# Minibinder mutants against a Marinicella toxin

Target, a toxin from Marinicella: MRTLYITQQAKAELAAIQSYSVHNYGQQQARKYLSSIRKSCQLIKANPRIGHHKVDFKEPTYAFPVENHVLYYSFDDKNIYLLAVLHQSMLPKNHLK

Starting binder: MLTDEAFELYLSAVDGGFDFADLVEEIERNRRRRRGGGRSSSEIRRLRKKAQQYFEIALRILEEFPD

Predicted structure:
């Protein structure tokens, strides 16, 4: 199983999701949201090719939808790099890199 | 960059916050149903504060963990 690394951009986006969910959702929904992100990261670690390959980036980039967000990541033989966690309404080329 | 180990620590802190928040919700649900409870308003406040502390710890892990 590959090692997951989370970029500074993805860290900031996770913090925003947590803060929004804790303050704006009921406890059950907020927990479900963050639990779904955790589960999705585990699936990607087990098989990173389950994401949708995005061909319009300089580096091979994959997308995996979770709740109302999309996990954007890249990987090599040993590592997975979580690049961003963007709301499904956002265009990734405007928010990656 | 946040490592896998630090991310699991983050998620554990978030789970801790939700555990306390779920307990508060259970206590409040039982009071609404008039089943009676031995627990006081001060206990509810204490548990809410614990939940908030765990959520704050989680955010600190995301922001301050070294490369």
């Amino acid at each position: 199983m590959r090692t997951l690394y989370i970029t500074q951009q993805a860290k900031a986006e996770l913090a925003a999701i947590q803060s929004y969910s804790v303050h704006n959702y009921g406890q059950q929904q907020a927990r479900k949201y963050l639990s779904s992100i955790r589960k999705s990261c585990q699936l990607i670690k087990a098989n990173p090719r389950i994401g949708h390959h995005k061909v319009d980036f300089k580096e091979p980039t994959y997308a995996f939808p979770v709740e109302n967000h999309v996990l954007y990541y890249s990987f090599d033989d040993k590592n997975i790099y979580l690049l961003a966690v963007l709301h499904q309404s956002m265009l990734p080329k405007n928010h990656l890199k | 960059m946040l490592t896998d180990e630090a991310f699991e620590l983050y998620l554990s802190a978030v789970d801790g916050g939700f555990d306390f928040a779920d307990l508060v919700e259970e206590i409040e649900r039982n009071r609404r149903r008039r089943r009676g409870g031995g627990r006081s308003s001060s206990e509810i406040r204490r548990l809410r504060k614990k939940a908030q502390q765990y959520f704050e710890i989680a955010l600190r892990i995301l922001e301050e963990f070294p490369d």

No experiment stands behind the structures or binding outcomes here; all are computed predictions.

## Phe18Gly

In the binder's first helix, Phe18 rests against target Ala30, Arg31 and Leu34. What happens when glycine replaces it?

Prediction: The replacement is expected to help greatly, and this mutant becomes the current lead. The Gly18 backbone hydrogen-bonds to target Arg31. Binder Tyr10 now meets target Leu34, Val14 meets target Arg31, and Asp22 hydrogen-bonds to target Gln28, though some contacts elsewhere lapse. Removing the ring probably lets the helix settle closer.

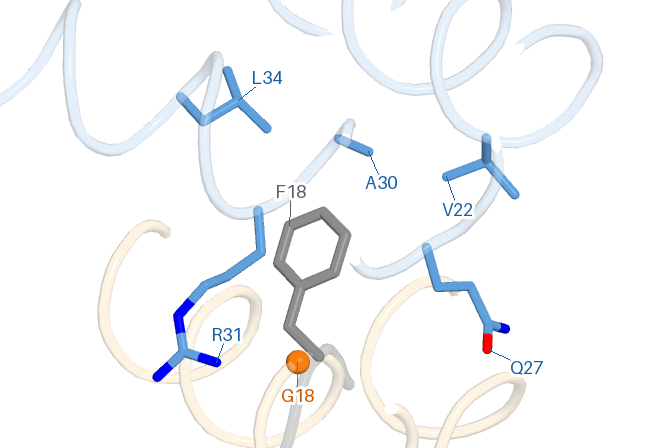
Phe18Gly (old side chain gray, new orange) with target Val22, Gln27, Ala30, Arg31 and Leu34 (blue). Here and below, any dashes link polar atoms that lie close in one sampled model; some don't hold up in repeat predictions, and the text doesn't count them.

## Leu11Phe and Leu62Phe

Binder Leu11, in the first helix, touches target Arg38. Leu62, in the second, contacts target Leu14 and Ala15, and its backbone hydrogen-bonds to target Lys11. How do phenylalanines fare at both sites?

Prediction: Predicted binding is reduced, so the lead stands. Phe11 adds contact with target Leu34 as binder Tyr10 loses it, and Phe62 also leans on target Lys11. The rings may crowd the interface, but this pair cannot show which is responsible.

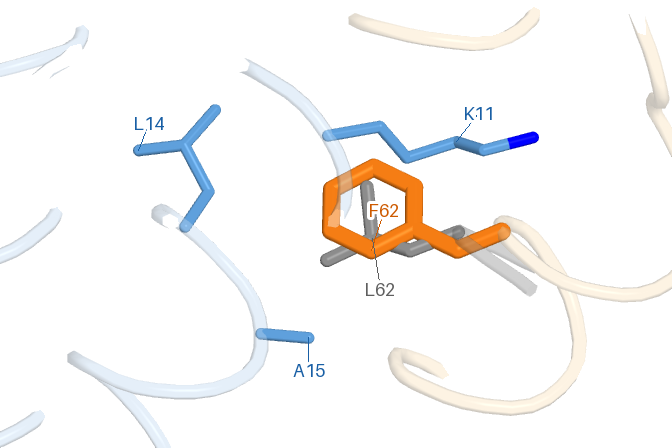
Leu62Phe with target Lys11, Leu14 and Ala15.

## Leu62Phe

What if only binder Leu62, beside target Lys11, Leu14 and Ala15, becomes phenylalanine?

Prediction: This is computed to be strongly unfavorable and is dropped. The ring keeps leucine's partners and lies against target Lys11, while binder Phe55 gains target Ala30. The contacts do not explain the setback; perhaps a rigid ring fits this patch less well than leucine.

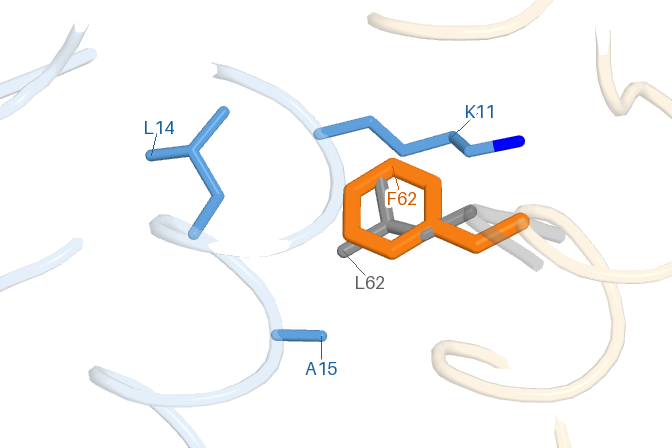
Leu62Phe with target Lys11, Leu14 and Ala15.

## Ala21Leu

Ala21, in the binder's first helix, only grazes target Gln27 and Gln28. What does a larger side chain do?

Prediction: Predicted binding is essentially unchanged, and alanine stays. Leu21 lies against both glutamines and binder Gln52 hydrogen-bonds to target Gln27, but binder Asp15 loses its salt bridge to target Arg38. Polar glutamines may offer leucine little reward.

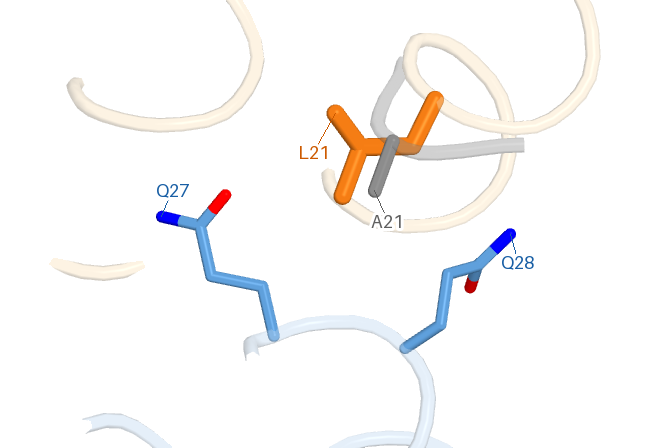
Ala21Leu with target Gln27 and Gln28.

## Leu59Val

Leu59, in the binder's second helix, sits against target Ala15 and Gln18. How does valine compare?

Prediction: The mutant is less likely to bind, by the model, and is set aside. Val59 loses target Ala15 and only brushes Gln18, so it is probably too short to fill the space.

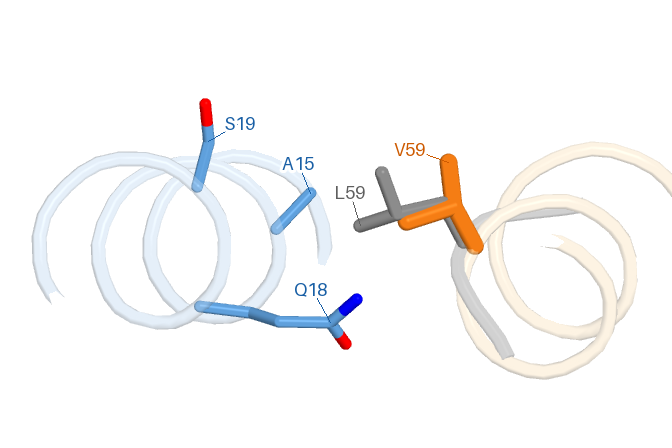
Leu59Val with target Ala15, Gln18 and Ser19.

## Asp4Glu and Pro66Asp

Asp4, starting the binder's first helix, touches target Leu4, shares a backbone hydrogen bond with it and forms a salt bridge with target Lys45. Pro66, in the binder's tail, has no lasting target contact. What follows from Asp4Glu with Pro66Asp?

Prediction: The pair is predicted to be helpful and becomes the current lead. Glu4 keeps the old interactions, adds a hydrogen bond to the target Leu4 backbone and lies along Lys45. Asp66 forms a salt bridge with target Lys11. Longer reach and an extra charge pair are both plausible causes, but neither is isolated.

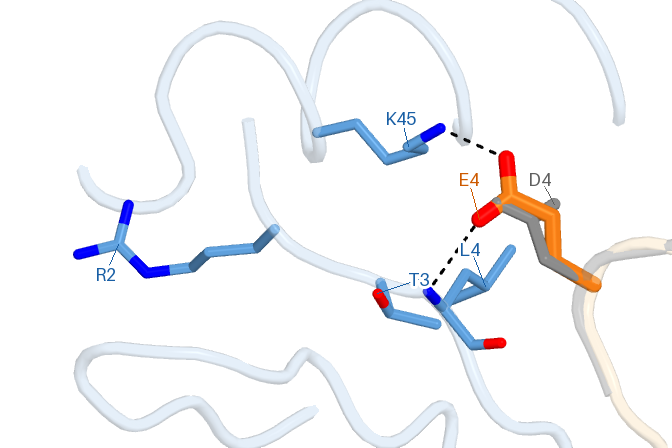
Asp4Glu with target Arg2, Thr3, Leu4 and Lys45.

## Tyr10His

Tyr10, in the binder's first helix, hydrogen-bonds to target Gln18 and touches target Leu34. What does histidine do here?

Prediction: It is expected to hurt badly, so tyrosine stays. The mutant cannot be placed reliably on the target, leaving its contacts unknown. Histidine is shorter and more polar, and probably cannot supply both tyrosine's reach and its hydrophobic surface.

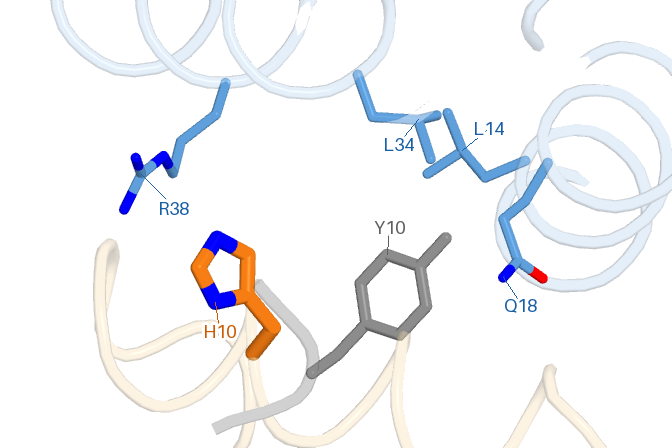
Tyr10His with target Leu14, Gln18, Leu34 and Arg38.

## Asp15Tyr

Asp15, in the binder's first helix, forms salt bridges with target Arg31 and Arg38. What if it becomes tyrosine?

Prediction: The exchange is computed to be unfavorable and is not kept. Tyr15 rests on target Arg31 and Ser35, without the salt bridges. Binder Leu11 gains target Leu34, while Phe7 loses target Cys41. A neutral ring seems a poor substitute for negative charge between arginines.

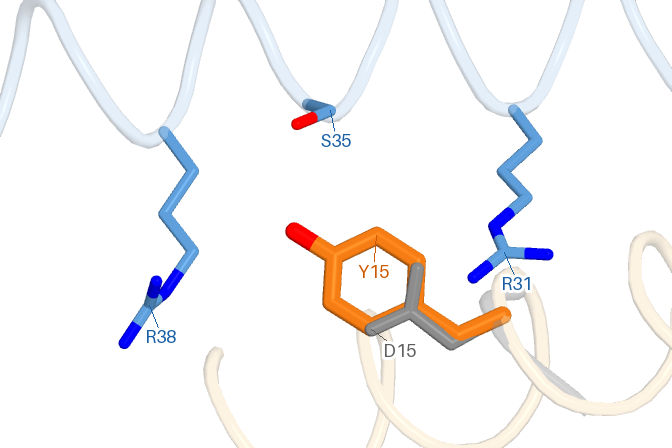
Asp15Tyr with target Arg31, Ser35 and Arg38.

## Leu2Met and Phe65Tyr

Leu2, in the binder's opening loop, touches target Ile6 and Lys11 and shares a backbone hydrogen bond with Ile6. Phe65, in the tail, skims target Lys11. How do methionine and tyrosine fare in their respective places?

Prediction: Predicted binding stays about level, and the lead holds. Met2 keeps leucine's contacts, and the Tyr65 backbone hydrogen-bonds to target Lys11. Binder Asp66 loses its salt bridge to that lysine and Tyr10 loses target Leu34, so gains and losses may cancel.

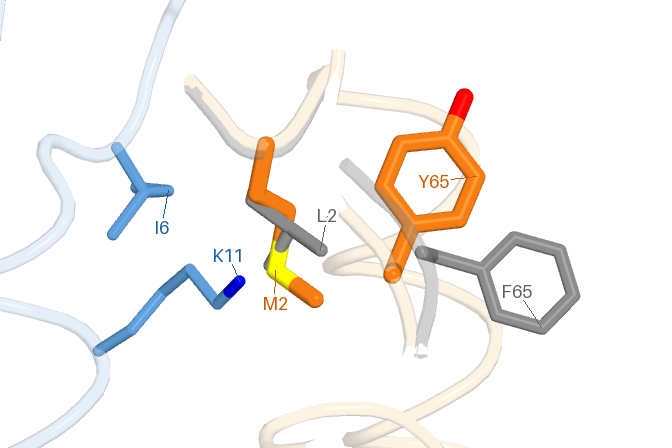
Leu2Met and Phe65Tyr with target Ile6 and Lys11.

## Glu43Ala

Glu43, in the binder's second helix, has no persistent target partner. Does changing it to alanine matter?

Prediction: The replacement is predicted to be harmless but is not adopted. Ala43 also lies off the interface, which probably explains the result, although binder Met1 loses touch with target Thr7.

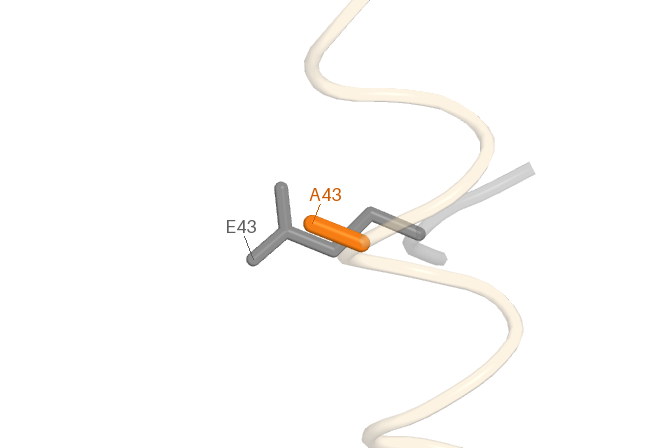
Glu43Ala, with no target residue close enough to draw.

## Leu2Met

Binder Leu2 lies against target Ile6 and Lys11. What does methionine do on its own?

Prediction: It is expected neither to help nor to hurt, and leucine stays. Met2 keeps these contacts and the backbone bond to target Ile6, suggesting that either hydrophobic chain serves. The salt bridge from binder Asp15 to target Arg38 lapses without evident cost.

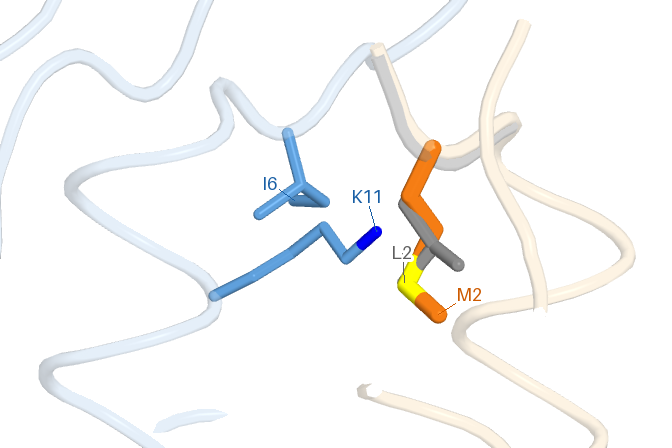
Leu2Met with target Ile6 and Lys11.

## Ser42Arg and Gln52Ala

In the binder's second helix, Ser42 makes no regular target contact and Gln52 just brushes target Gln27. What comes of Ser42Arg with Gln52Ala?

Prediction: The mutant is about as likely to bind as the lead, by the model, and is not kept. Arg42 finds no partner and Ala52 still only brushes target Gln27, so both sites appear peripheral.

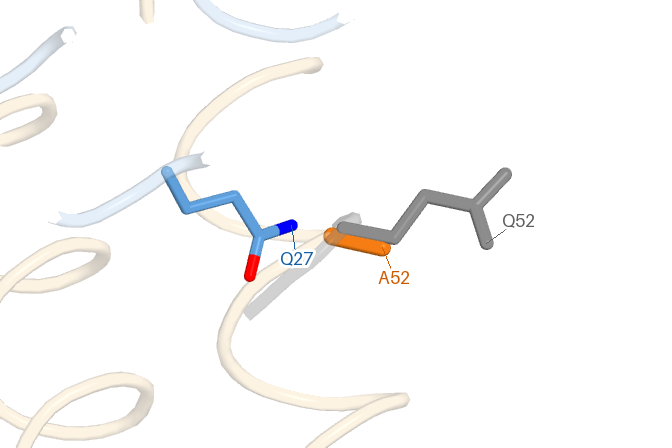
Gln52Ala with target Gln27.

## Leu2Met and Ile61Val

Binder Leu2 contacts target Ile6 and Lys11, while Ile61, in the second helix, has no stable target contact. What if Leu2Met is paired with Ile61Val?

Prediction: Together they are computed to be neutral, leaving the lead in place. Met2 preserves leucine's interactions and Val61 stays clear of the target, so the interface probably changes little.

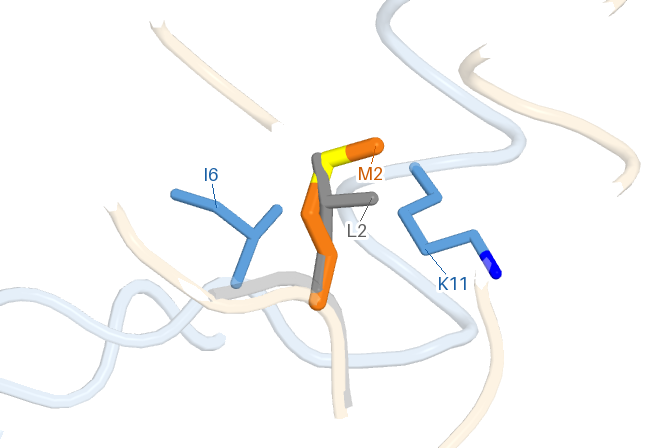
Leu2Met with target Ile6 and Lys11.

## Leu11Phe and Phe65Tyr

Binder Leu11 meets target Arg38, and binder Phe65 lightly touches target Lys11. How do Leu11Phe and Phe65Tyr fare together?

Prediction: Predicted binding is about the same, and neither is retained. Phe11 keeps target Arg38 and picks up Leu34 as binder Tyr10 loses it, apparently an even trade. Tyr65 hardly engages target Lys11.

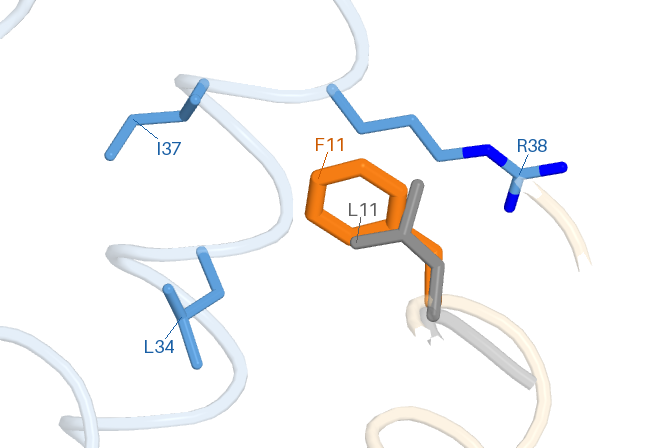
Leu11Phe with target Leu34, Ile37 and Arg38.

## Thr3Pro and Leu62Phe

Thr3, in the binder's opening loop, grazes target Leu4 and Tyr5. Binder Leu62 contacts target Lys11, Leu14 and Ala15. What happens with Thr3Pro plus Leu62Phe?

Prediction: The pair is predicted to be very harmful and is dropped. No dependable bound arrangement emerges. Leu62Phe alone was already a large setback and could account for this one; proline's own effect is unknown.

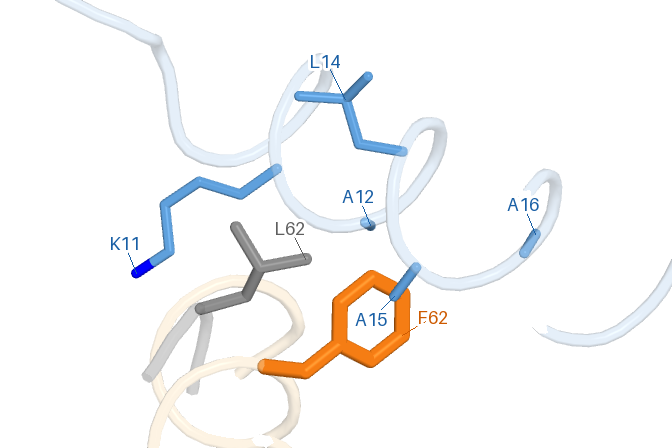
Leu62Phe, laid onto the earlier design's pose, with target Lys11, Ala12, Leu14, Ala15 and Ala16.

## Leu2Met and Glu56Asp

Binder Leu2 rests on target Ile6 and Lys11, whereas Glu56, in the second helix, lacks a steady target partner. What does Leu2Met do alongside Glu56Asp?

Prediction: No real change in binding is expected, and the lead stands. Met2 again reproduces leucine's contacts. Asp56 keeps the negative charge and stays off the target, so shortening it seems immaterial.

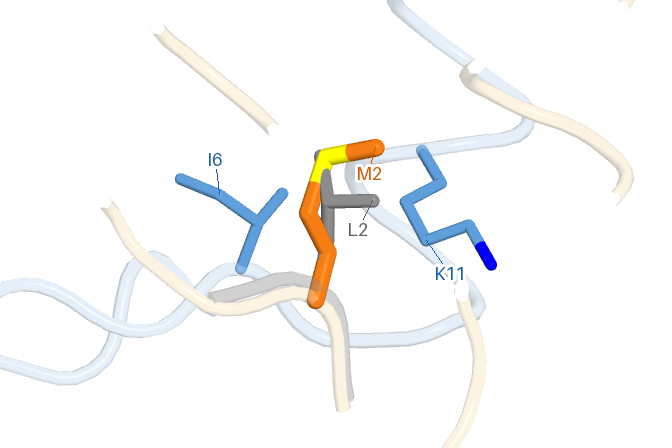
Leu2Met with target Ile6 and Lys11.

## Phe55Leu and Leu59Met

In the binder's second helix, Phe55 lies against target Gln18, Val22 and Gln27, its backbone hydrogen-bonding to Gln18. Leu59 touches target Ala15 and Gln18. What results from Phe55Leu with Leu59Met?

Prediction: The mutant is far less likely to bind, by the model, and is discarded. Its position on the target is uncertain. Losing a broad ring and introducing a more flexible chain might loosen this patch, but neither replacement can be singled out.

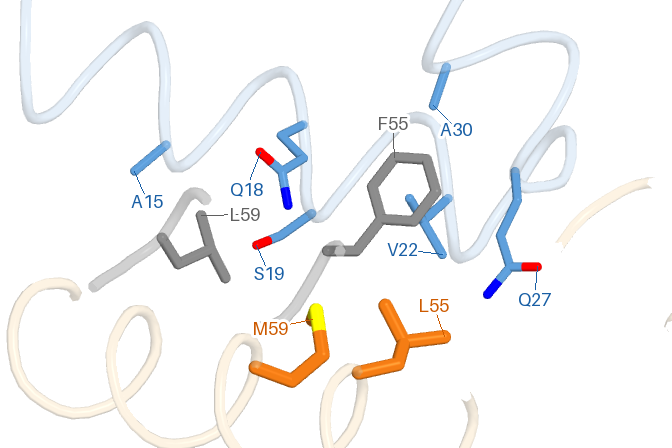
Phe55Leu and Leu59Met, laid onto the earlier design's pose, with target Ala15, Gln18, Ser19, Val22, Gln27 and Ala30.

## Leu59Ile

How does isoleucine compare with binder Leu59, which contacts target Ala15 and Gln18?

Prediction: It is predicted to be harmless, with no clear gain, so leucine stays. Ile59 holds both contacts. Isoleucine branches like valine but is a carbon larger, suggesting that valine's problem was size.

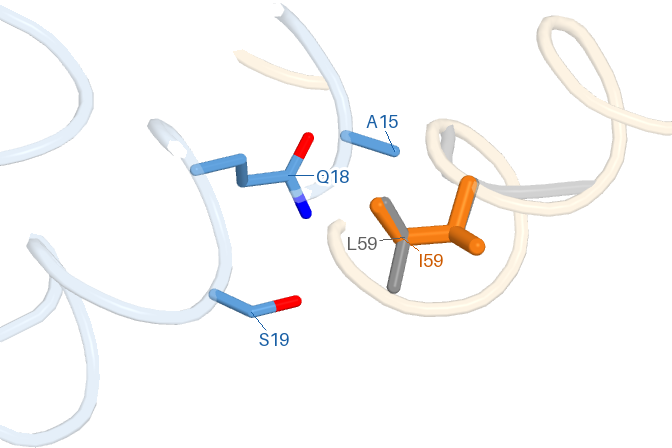
Leu59Ile with target Ala15, Gln18 and Ser19.

## The final design and what the target wants

The best design carries Phe18Gly, Asp4Glu and Pro66Asp. Its predicted binding is greatly improved over the start, and its interface is modelled with confidence.

Final binder: MLTEEAFELYLSAVDGGGDFADLVEEIERNRRRRRGGGRSSSEIRRLRKKAQQYFEIALRILEEFDD

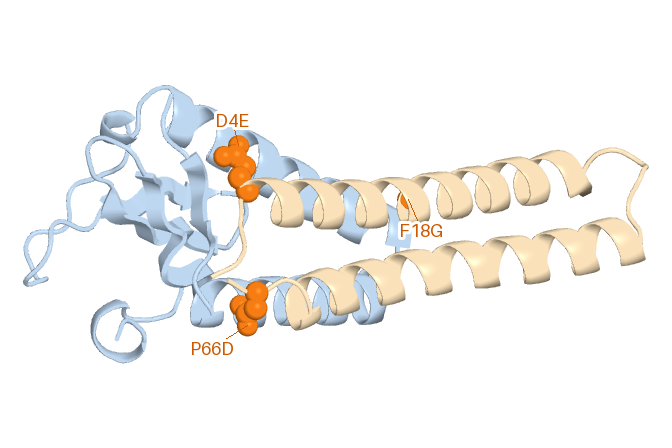
The final complex, target pale blue and binder pale orange, with side chains that differ from the start as orange spheres.

The predictions favor acidic binder residues facing the target's basic ones: Glu4 at Lys45, Asp66 at Lys11, and Glu8, Asp15, Asp19 and Asp22 along Arg38 and Arg31. Of these, only Asp15 was replaced alone, and Glu4 and Asp66 were favored as a pair.

They also favor glycine over phenylalanine at binder position 18, and tyrosine at 10 to reach target Gln18. The binder's second helix suits well-sized hydrophobic groups: leucine or isoleucine at 59 and leucine at 62, covering target Leu14, Ala15 and Gln18, with Phe55 against target Val22. Binder Met1 and Phe7, never varied, rest on the target's strand around Ile6, where leucine or methionine serves at binder position 2.

In the binder, the predictions argue against Phe18, His10, Tyr15, Val59, Phe62 and the combination of Leu55 with Met59. Replacements away from the interface make little predicted difference.